Designing a minibinder against an FMN-binding negative transcriptional regulator

The target is an FMN-binding negative transcriptional regulator from Pseudomonadota.

Target sequence: MYVPAHYRTDDPAAILGWLTRFPFGTLVTAGADGLPLATSLPVITEDKGITEGRAAHDITGLTIAAHMARRNPHAAALSTGMPALLVVNGPDAYISPAWYESPVNVPTWDYVGLQIRGRLTVIDDRDGLLDLMHRQIAAFEARTATGWTLDAAPEPHVDRLIQGVVGLRIRVERIDCMQKLSQNKPTDRPTIQAALRASGSDYGPVVAGLMDLVK

Starting binder sequence: GREERREKVRQIFEQDVKVYRDFVPIFEAYGLTLEEFLKKVEESLLAVTPDPDDREIIREVFAEGIEELRKQ

The two are predicted to dock like this:
């Protein structure tokens, strides 16, 4: 992924924030003849160092966990040790040249996006899958403040869940995080922000607000 | 009139709060509360608002709205 320096963030807290807000990514691996295989799936992060609030200066020790349907042909193509790419798309908005006060006007898109590269571990044993399901359910149930846990499910339902999925972990080796938010247009930024808020775009107000974070 | 313009600013504030609540983890990663982030939104709106009366309306609406959030 090409990330110009002024659009890049390496801050672990910001990266974790994006993964928490946009946990539904796309796992990409090489298929048999080199053609890519892709599966959309929700992810969680597993890193006690960052989640315990210490200032991490890199992403060492970050693990991302997910699962997919066992019947997905992609699941049969996974092997432990293989390279994996996780793509996470955050908010985006079209930036019209008509919104600029300056005379040089070209269209663009502002957006947040992550590419996470690492090594895959396949999890297909009952105890490993059960642990993974407990962790994923706890993380996503925390978003709703409901308190539901897998312990509330009858054992036959848990068994069917386990039999229907293949689990995976990615040991992260590199994260590229793009926050392209009109940083190169400081004079036009307030006018762009106002236009985004008025545009009716799904993420326009979010992108406008994010421009204030990356100055 | 003034009341109509005030109502438009109020609608912007309420829409912004509705949208931004889902992004609180991002603001917190940058060391900001929702309230502090909304102050930045106010500053951005003022930057495109030259009329002194409209600027006063913006400040009033944001101050009242933020105070209401503190009571929740």
């Amino acid at each position: 992924m090409y990330v110009p320096a002024h659009y890049r963030t390496d801050d672990p807290a910001a990266i974790l924030g994006w993964l928490t807000r946009f946990p539904f990514g796309t796992l990409v691996t090489a298929g048999a003849d080199g053609l890519p295989l892709a599966t959309s799936l929700p992810v969680i992060t597993e890193d006690k160092g960052i989640t315990e609030g210490r200032a991490a200066h890199d992403i060492t020790g970050l693990t991302i966990a997910a699962h997919m349907a066992r019947r997905n042909p992609h699941a049969a193509a996974l092997s432990t040790g293989m390279p994996a790419l996780l793509v996470v798309n955050g908010p985006d908005a079209y930036i019209s040249p008509a919104w600029y006060e300056s005379p040089v006007n070209v269209p663009t898109w502002d957006y947040v996006g992550l590419q996470i590269r690492g090594r895959l571990t396949v999890i297909d044993d009952r105890d490993g899958l059960l642990d993974l399901m407990h962790r994923q359910i706890a993380a996503f149930e925390a978003r709703t403040a409901t308190g539901w846990t897998l312990d509330a499910a009858p054992e036959p339902h848990v068994d069917r869940l386990i039999q229907g999925v293949v689990g995976l972990r990615i040991r992260v080796e590199r994260i590229d995080c793009m926050q392209k938010l009109s940083q190169n247009k400081p004079t036009d930024r307030p006018t762009i922000q106002a236009a985004l808020r008025a545009s009716g775009s799904d993420y326009g107000p979010v992108v406008a607000g994010l421009m204030d974070l990356v100055k | 009139g003034r009341e109509e313009r005030r109502e438009k600013v109020r609608q912007i504030f309420e829409q912004d709060v509705k949208v931004y609540r889902d992004f609180v983890p991002i603001f917190e990663a940058y060391g900001l509360t929702l309230e502090e982030f909304l102050k930045k939104v106010e500053e951005s709106l003022l930057a495109v608002t030259p009329d002194p009366d409209d600027r006063e309306i913006i400040r009033e609406v944001f101050a009242e709205g933020i105070e209401e959030l503190r009571k929740q």

Nothing here was measured at the bench: the structures and all effects on binding are a model's predictions.

What does D16→L + F37→L do to the starting binder, the first parent sequence? The pair is predicted to be damaging. Binder D16, on helix 1, forms a salt bridge with target R197, while binder F37, on helix 2, rests against target G209 and L213. With both leucines in place, the model cannot position the binder reliably. Losing the charge pair is a plausible cause, though the two changes are not separated.

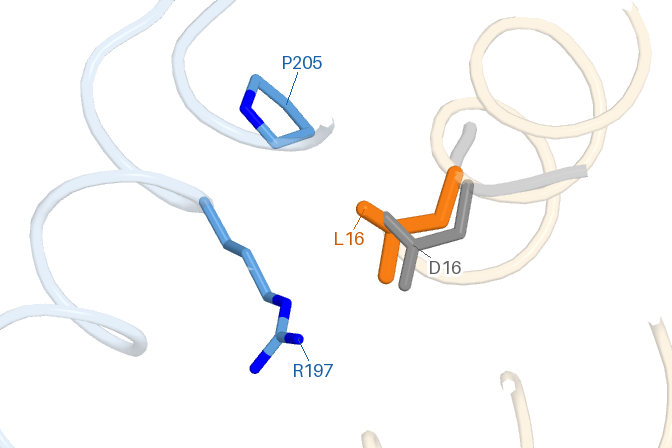
D16→L near target R197 and P205, with the old side chain gray, the new one orange and target residues blue. Here and below, any dashes link polar atoms that lie close in one sampled model; only those that persist from model to model count as bonds in the text.

How does F23→I + F27→L fare? By the model, it is less likely to bind. Binder F23 nestles among target W18, R21, F22, Y203 and V206, of which isoleucine reaches only V206. Binder L27 still meets target L213, so suspicion falls on the missing ring at position 23.

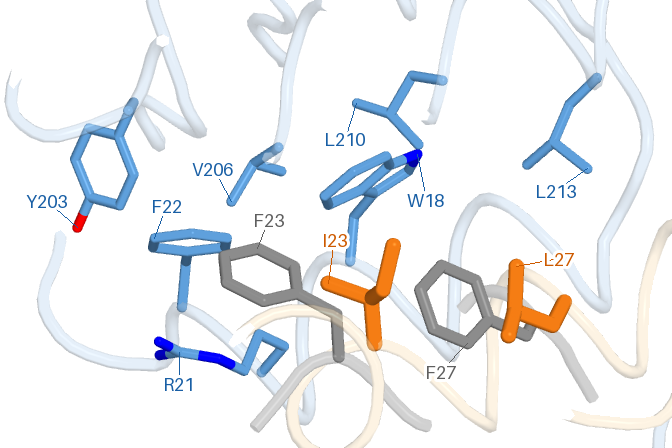
F23→I + F27→L with target W18, R21, F22, V206 and L213.

What about D16→W? It is predicted to be severely damaging. Tryptophan cannot replace the salt bridge to target R197, and no dependable binding arrangement emerges. As with leucine earlier, this suggests that the negative charge matters, although bulk may also contribute.

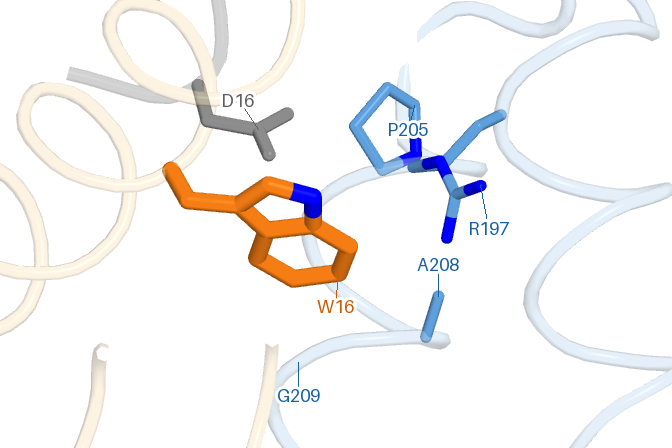
D16→W beside target R197, P205, A208 and G209.

What comes of V19→I + Y20→F? This pair is predicted to be advantageous and enters the parent sequence. Binder V19 touches target V206, and the longer isoleucine adds P205. Binder Y20 hydrogen-bonds to target R197 and the P205 backbone; phenylalanine gives up those bonds and lies against target V206, G209 and L210. A closer nonpolar fit along this target helix may explain the gain, but neither change can be credited alone.

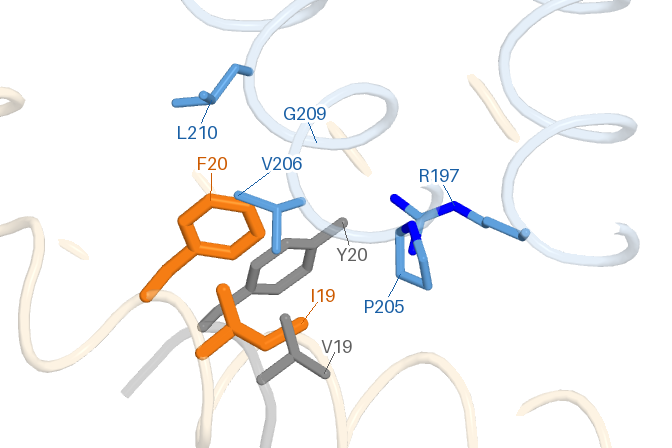
V19→I + Y20→F with target R197, P205, V206, G209 and L210.

How does the model judge S44→K? It finds this binder far less likely to bind. On helix 2, the serine's hydrogen bond to target D212 becomes a salt bridge, but the lysine also comes close to positively charged target R189. Repulsion may outweigh the new attraction.

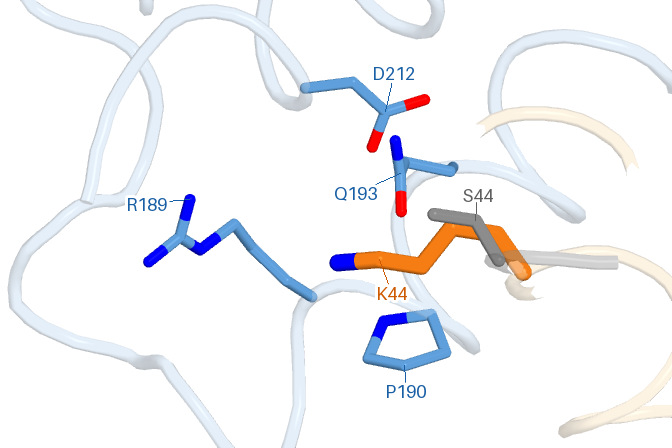
S44→K among target R189, P190, Q193 and D212.

What happens with F37→M? Methionine is predicted to be tolerated, without a clear gain, and is not kept. It only grazes target G209 and D212, where the ring sat more fully. Helix 1 both gains and loses contacts, which may balance out.

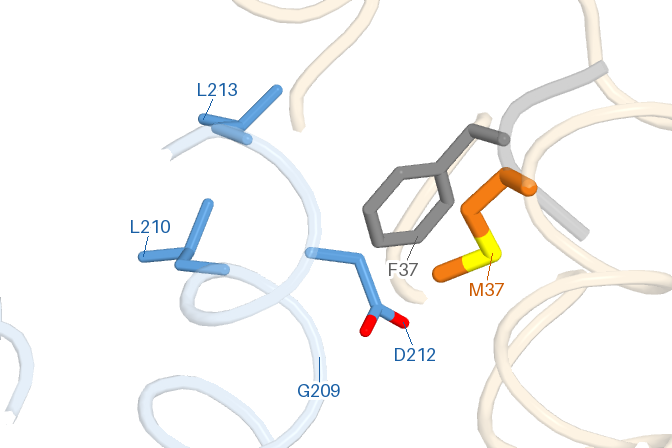
F37→M near target G209, L210, D212 and L213.

And F20→V + Y30→F? Together they are predicted to be very damaging, and the binder's placement becomes uncertain. Valine is much smaller than the ring that covered target V206, G209 and L210, and binder F30 lacks the hydroxyl that bonded to target Q179. Either loss could be responsible.

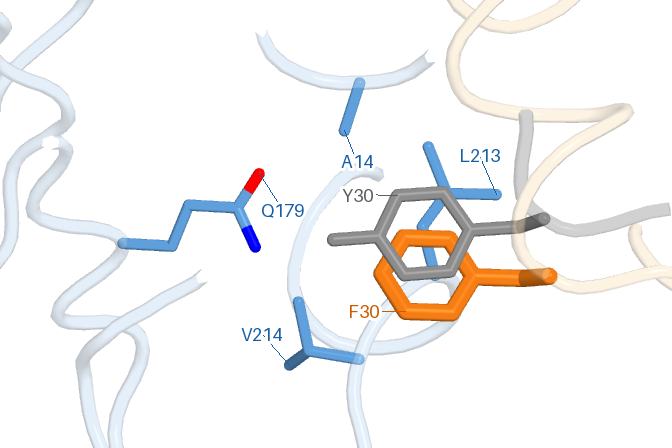
Y30→F with target A14, Q179, L213 and V214.

Where does V24→D lead? By the model, the binder becomes far more likely to bind, and the change joins the parent sequence. Neither valine nor aspartate at this helix 1 position holds a steady contact with the target. Nearby, the backbone of binder D22 gains a hydrogen bond to target R21, binder F23 regains target V206, and binder P25 meets target G17, while binder I12 and F20 lose contacts. The helix may settle differently, but any such effect is indirect.

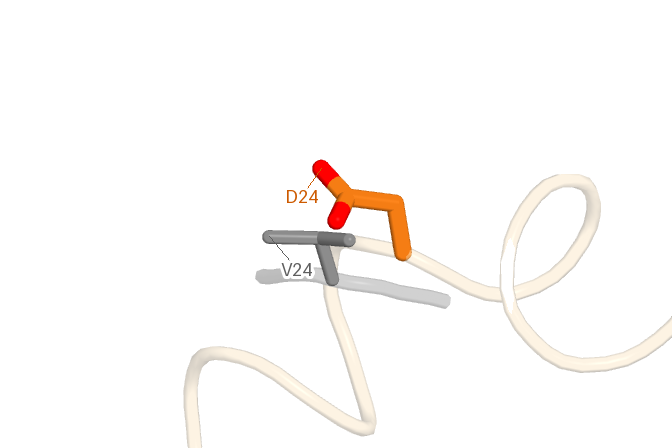
V24→D, with no target residue near enough to draw.

What is the effect of F23→L + F37→L? The predicted damage is large. Binder L23 keeps target R21 and F22 and adds L210, but loses W18 and V206. Binder L37 leaves target G209 and only brushes D212. Position 23 again seems to need its ring, though this round does not isolate it.

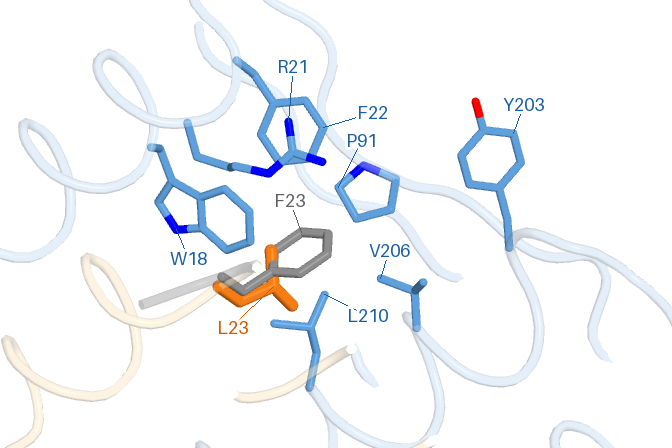
F23→L among target W18, R21, F22, V206 and L210.

How does I26→F + A29→H compare with the parent sequence? It is much less likely to bind, by the model. Binder position 26 keeps target G17 and W18 but trades R21 for A14, and binder H29 stays on target A13 while adding a hydrogen bond to D11. Meanwhile, binder P25 and Y30 lose contacts. The larger side chains may crowd this end of helix 1.

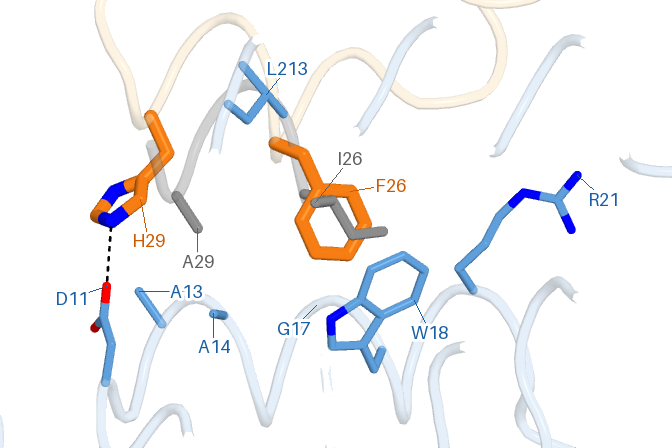
I26→F + A29→H with target D11, A13, A14, G17, W18 and R21.

What follows from E43→K? This charge reversal on helix 2 is predicted to be tolerated, and the parent sequence stays as it is. Neither side chain steadily engages the target, which probably explains the indifference.

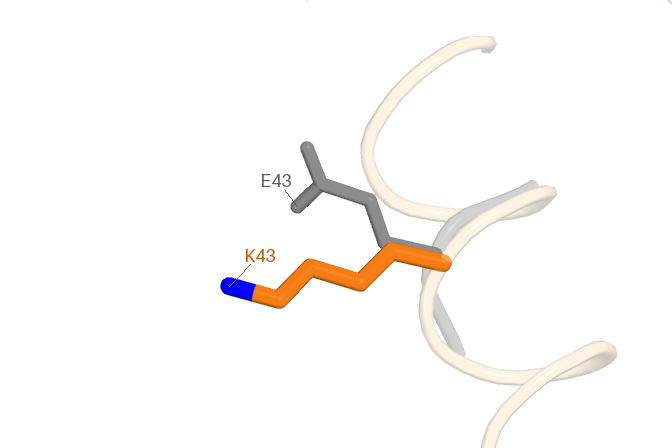
E43→K, with no target residue within drawing range.

What does P50→S do? By the model, binding is about as likely as before, so proline remains. This binder loop position has no lasting target contact with either residue.

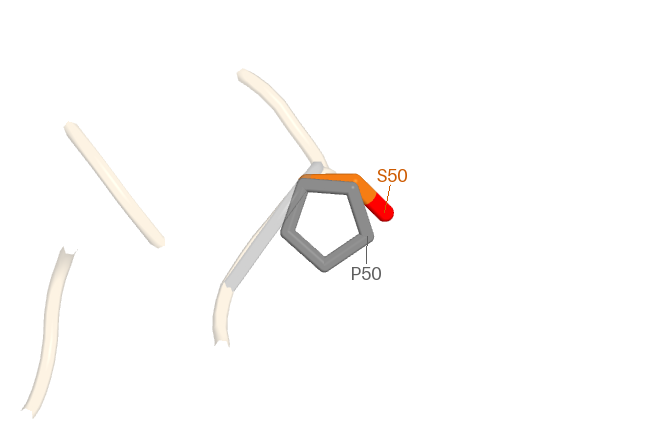
P50→S, with no target residue close enough to show.

How does E28→I + F37→Y turn out? The pair is predicted to be tolerated but is not carried forward. Binder position 28 makes no steady target contact before or after, and Y37 rests on target G209 as phenylalanine did. There appears to be room for the hydroxyl.

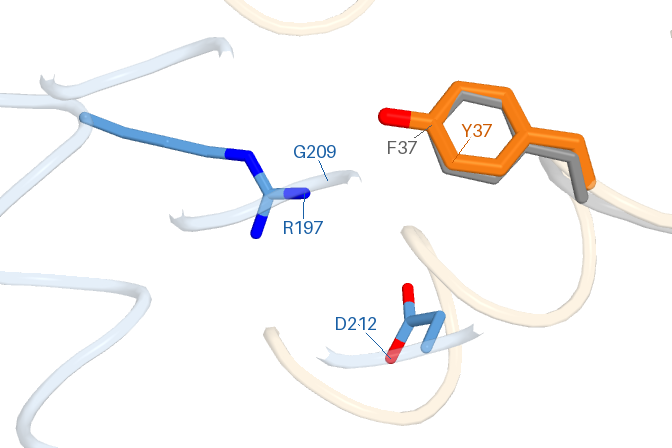
F37→Y beside target R197, G209 and D212.

What about F27→L + Y30→T? The model makes binding far less likely. Binder L27 keeps target L213 and adds W18. Binder Y30 had leaned on target A14 and L213 and bonded to Q179, whereas threonine merely skims target residues D212 to K215. The whole binder shifts, suggesting that one or both rings help hold it in register.

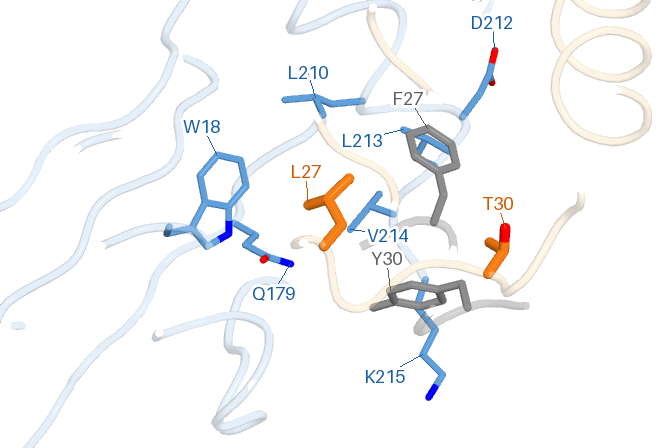
F27→L + Y30→T, with the old binder laid onto the new pose, near target W18, Q179 and L213.

What does F27→W bring? It is predicted to be strongly damaging. Tryptophan keeps the contact with target L213 and extends to G209 and L210, while binder I26 loses target R21. The contacts do not readily explain the drop; perhaps the larger ring disturbs the fit of helix 1.

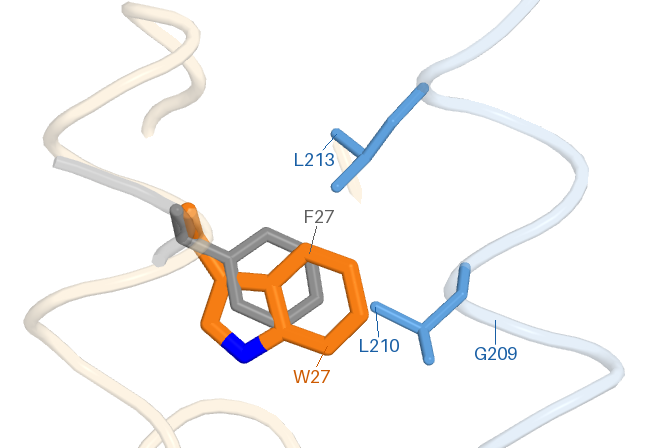
F27→W against target G209, L210 and L213.

How does F27→L + K40→P fare? This binder is much less likely to bind, by the model. Its positions 27 and 40 still meet target L213 and D212 respectively, though binder Y30 loses target A14. Such similar contacts explain little. Proline lacks the backbone hydrogen needed for helical bonding and may distort helix 2, but the leucine could share the blame.

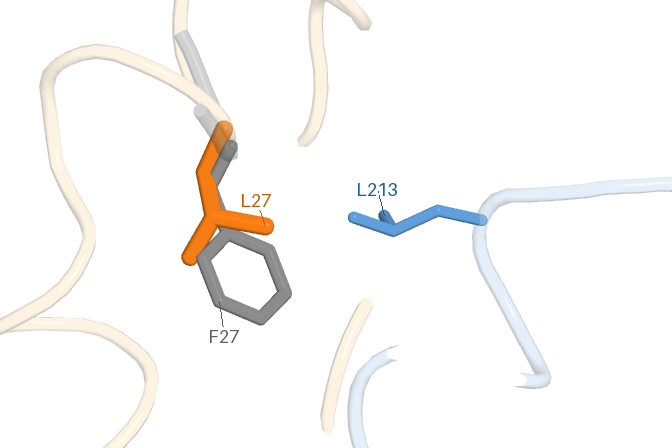
F27→L beside target L213.

The best design overall carries V19→I + Y20→F + V24→D and is, by the model, far more likely to bind than the starting binder, with a confidently predicted interface.

Final sequence: GREERREKVRQIFEQDVKIFRDFDPIFEAYGLTLEEFLKKVEESLLAVTPDPDDREIIREVFAEGIEELRKQ

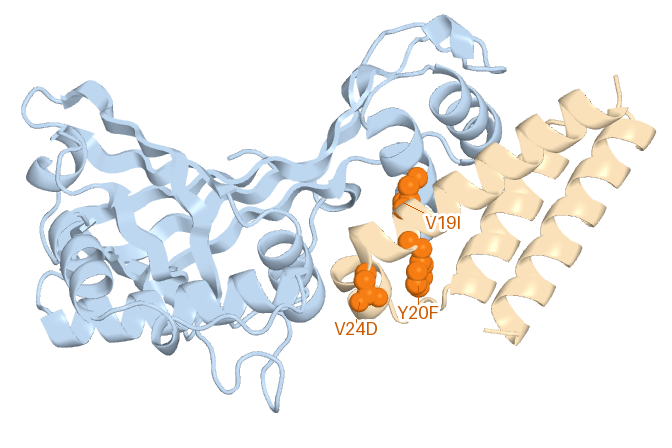
The final complex, with the target pale blue, the binder pale orange and side chains that differ from the start as orange spheres.

What, then, does this target want from a binder? The predictions favor a largely nonpolar face on helix 1, with polar anchors at either end: binder D16 paired with target R197, and binder Y30 bonded to target Q179. Between them, they favor binder I19 against target P205 and V206, together with F20; binder F23 among target W18, R21, F22 and V206; and binder F27 on target L213. Compact binder I26 and A29 suit the target helix around A13 and G17, and aspartate is preferred to valine at binder position 24 despite making no steady contact. Several of these preferences rest on paired changes.

On helix 2, the predictions accept phenylalanine, tyrosine or methionine at binder position 37 and favor small, polar S44, which ends up bonded to target Q193. They argue against removing the binder's charge at 16, shrinking its helix 1 rings, enlarging 27 or 26 and 29 together, placing lysine near target R189, and probably putting proline within helix 2.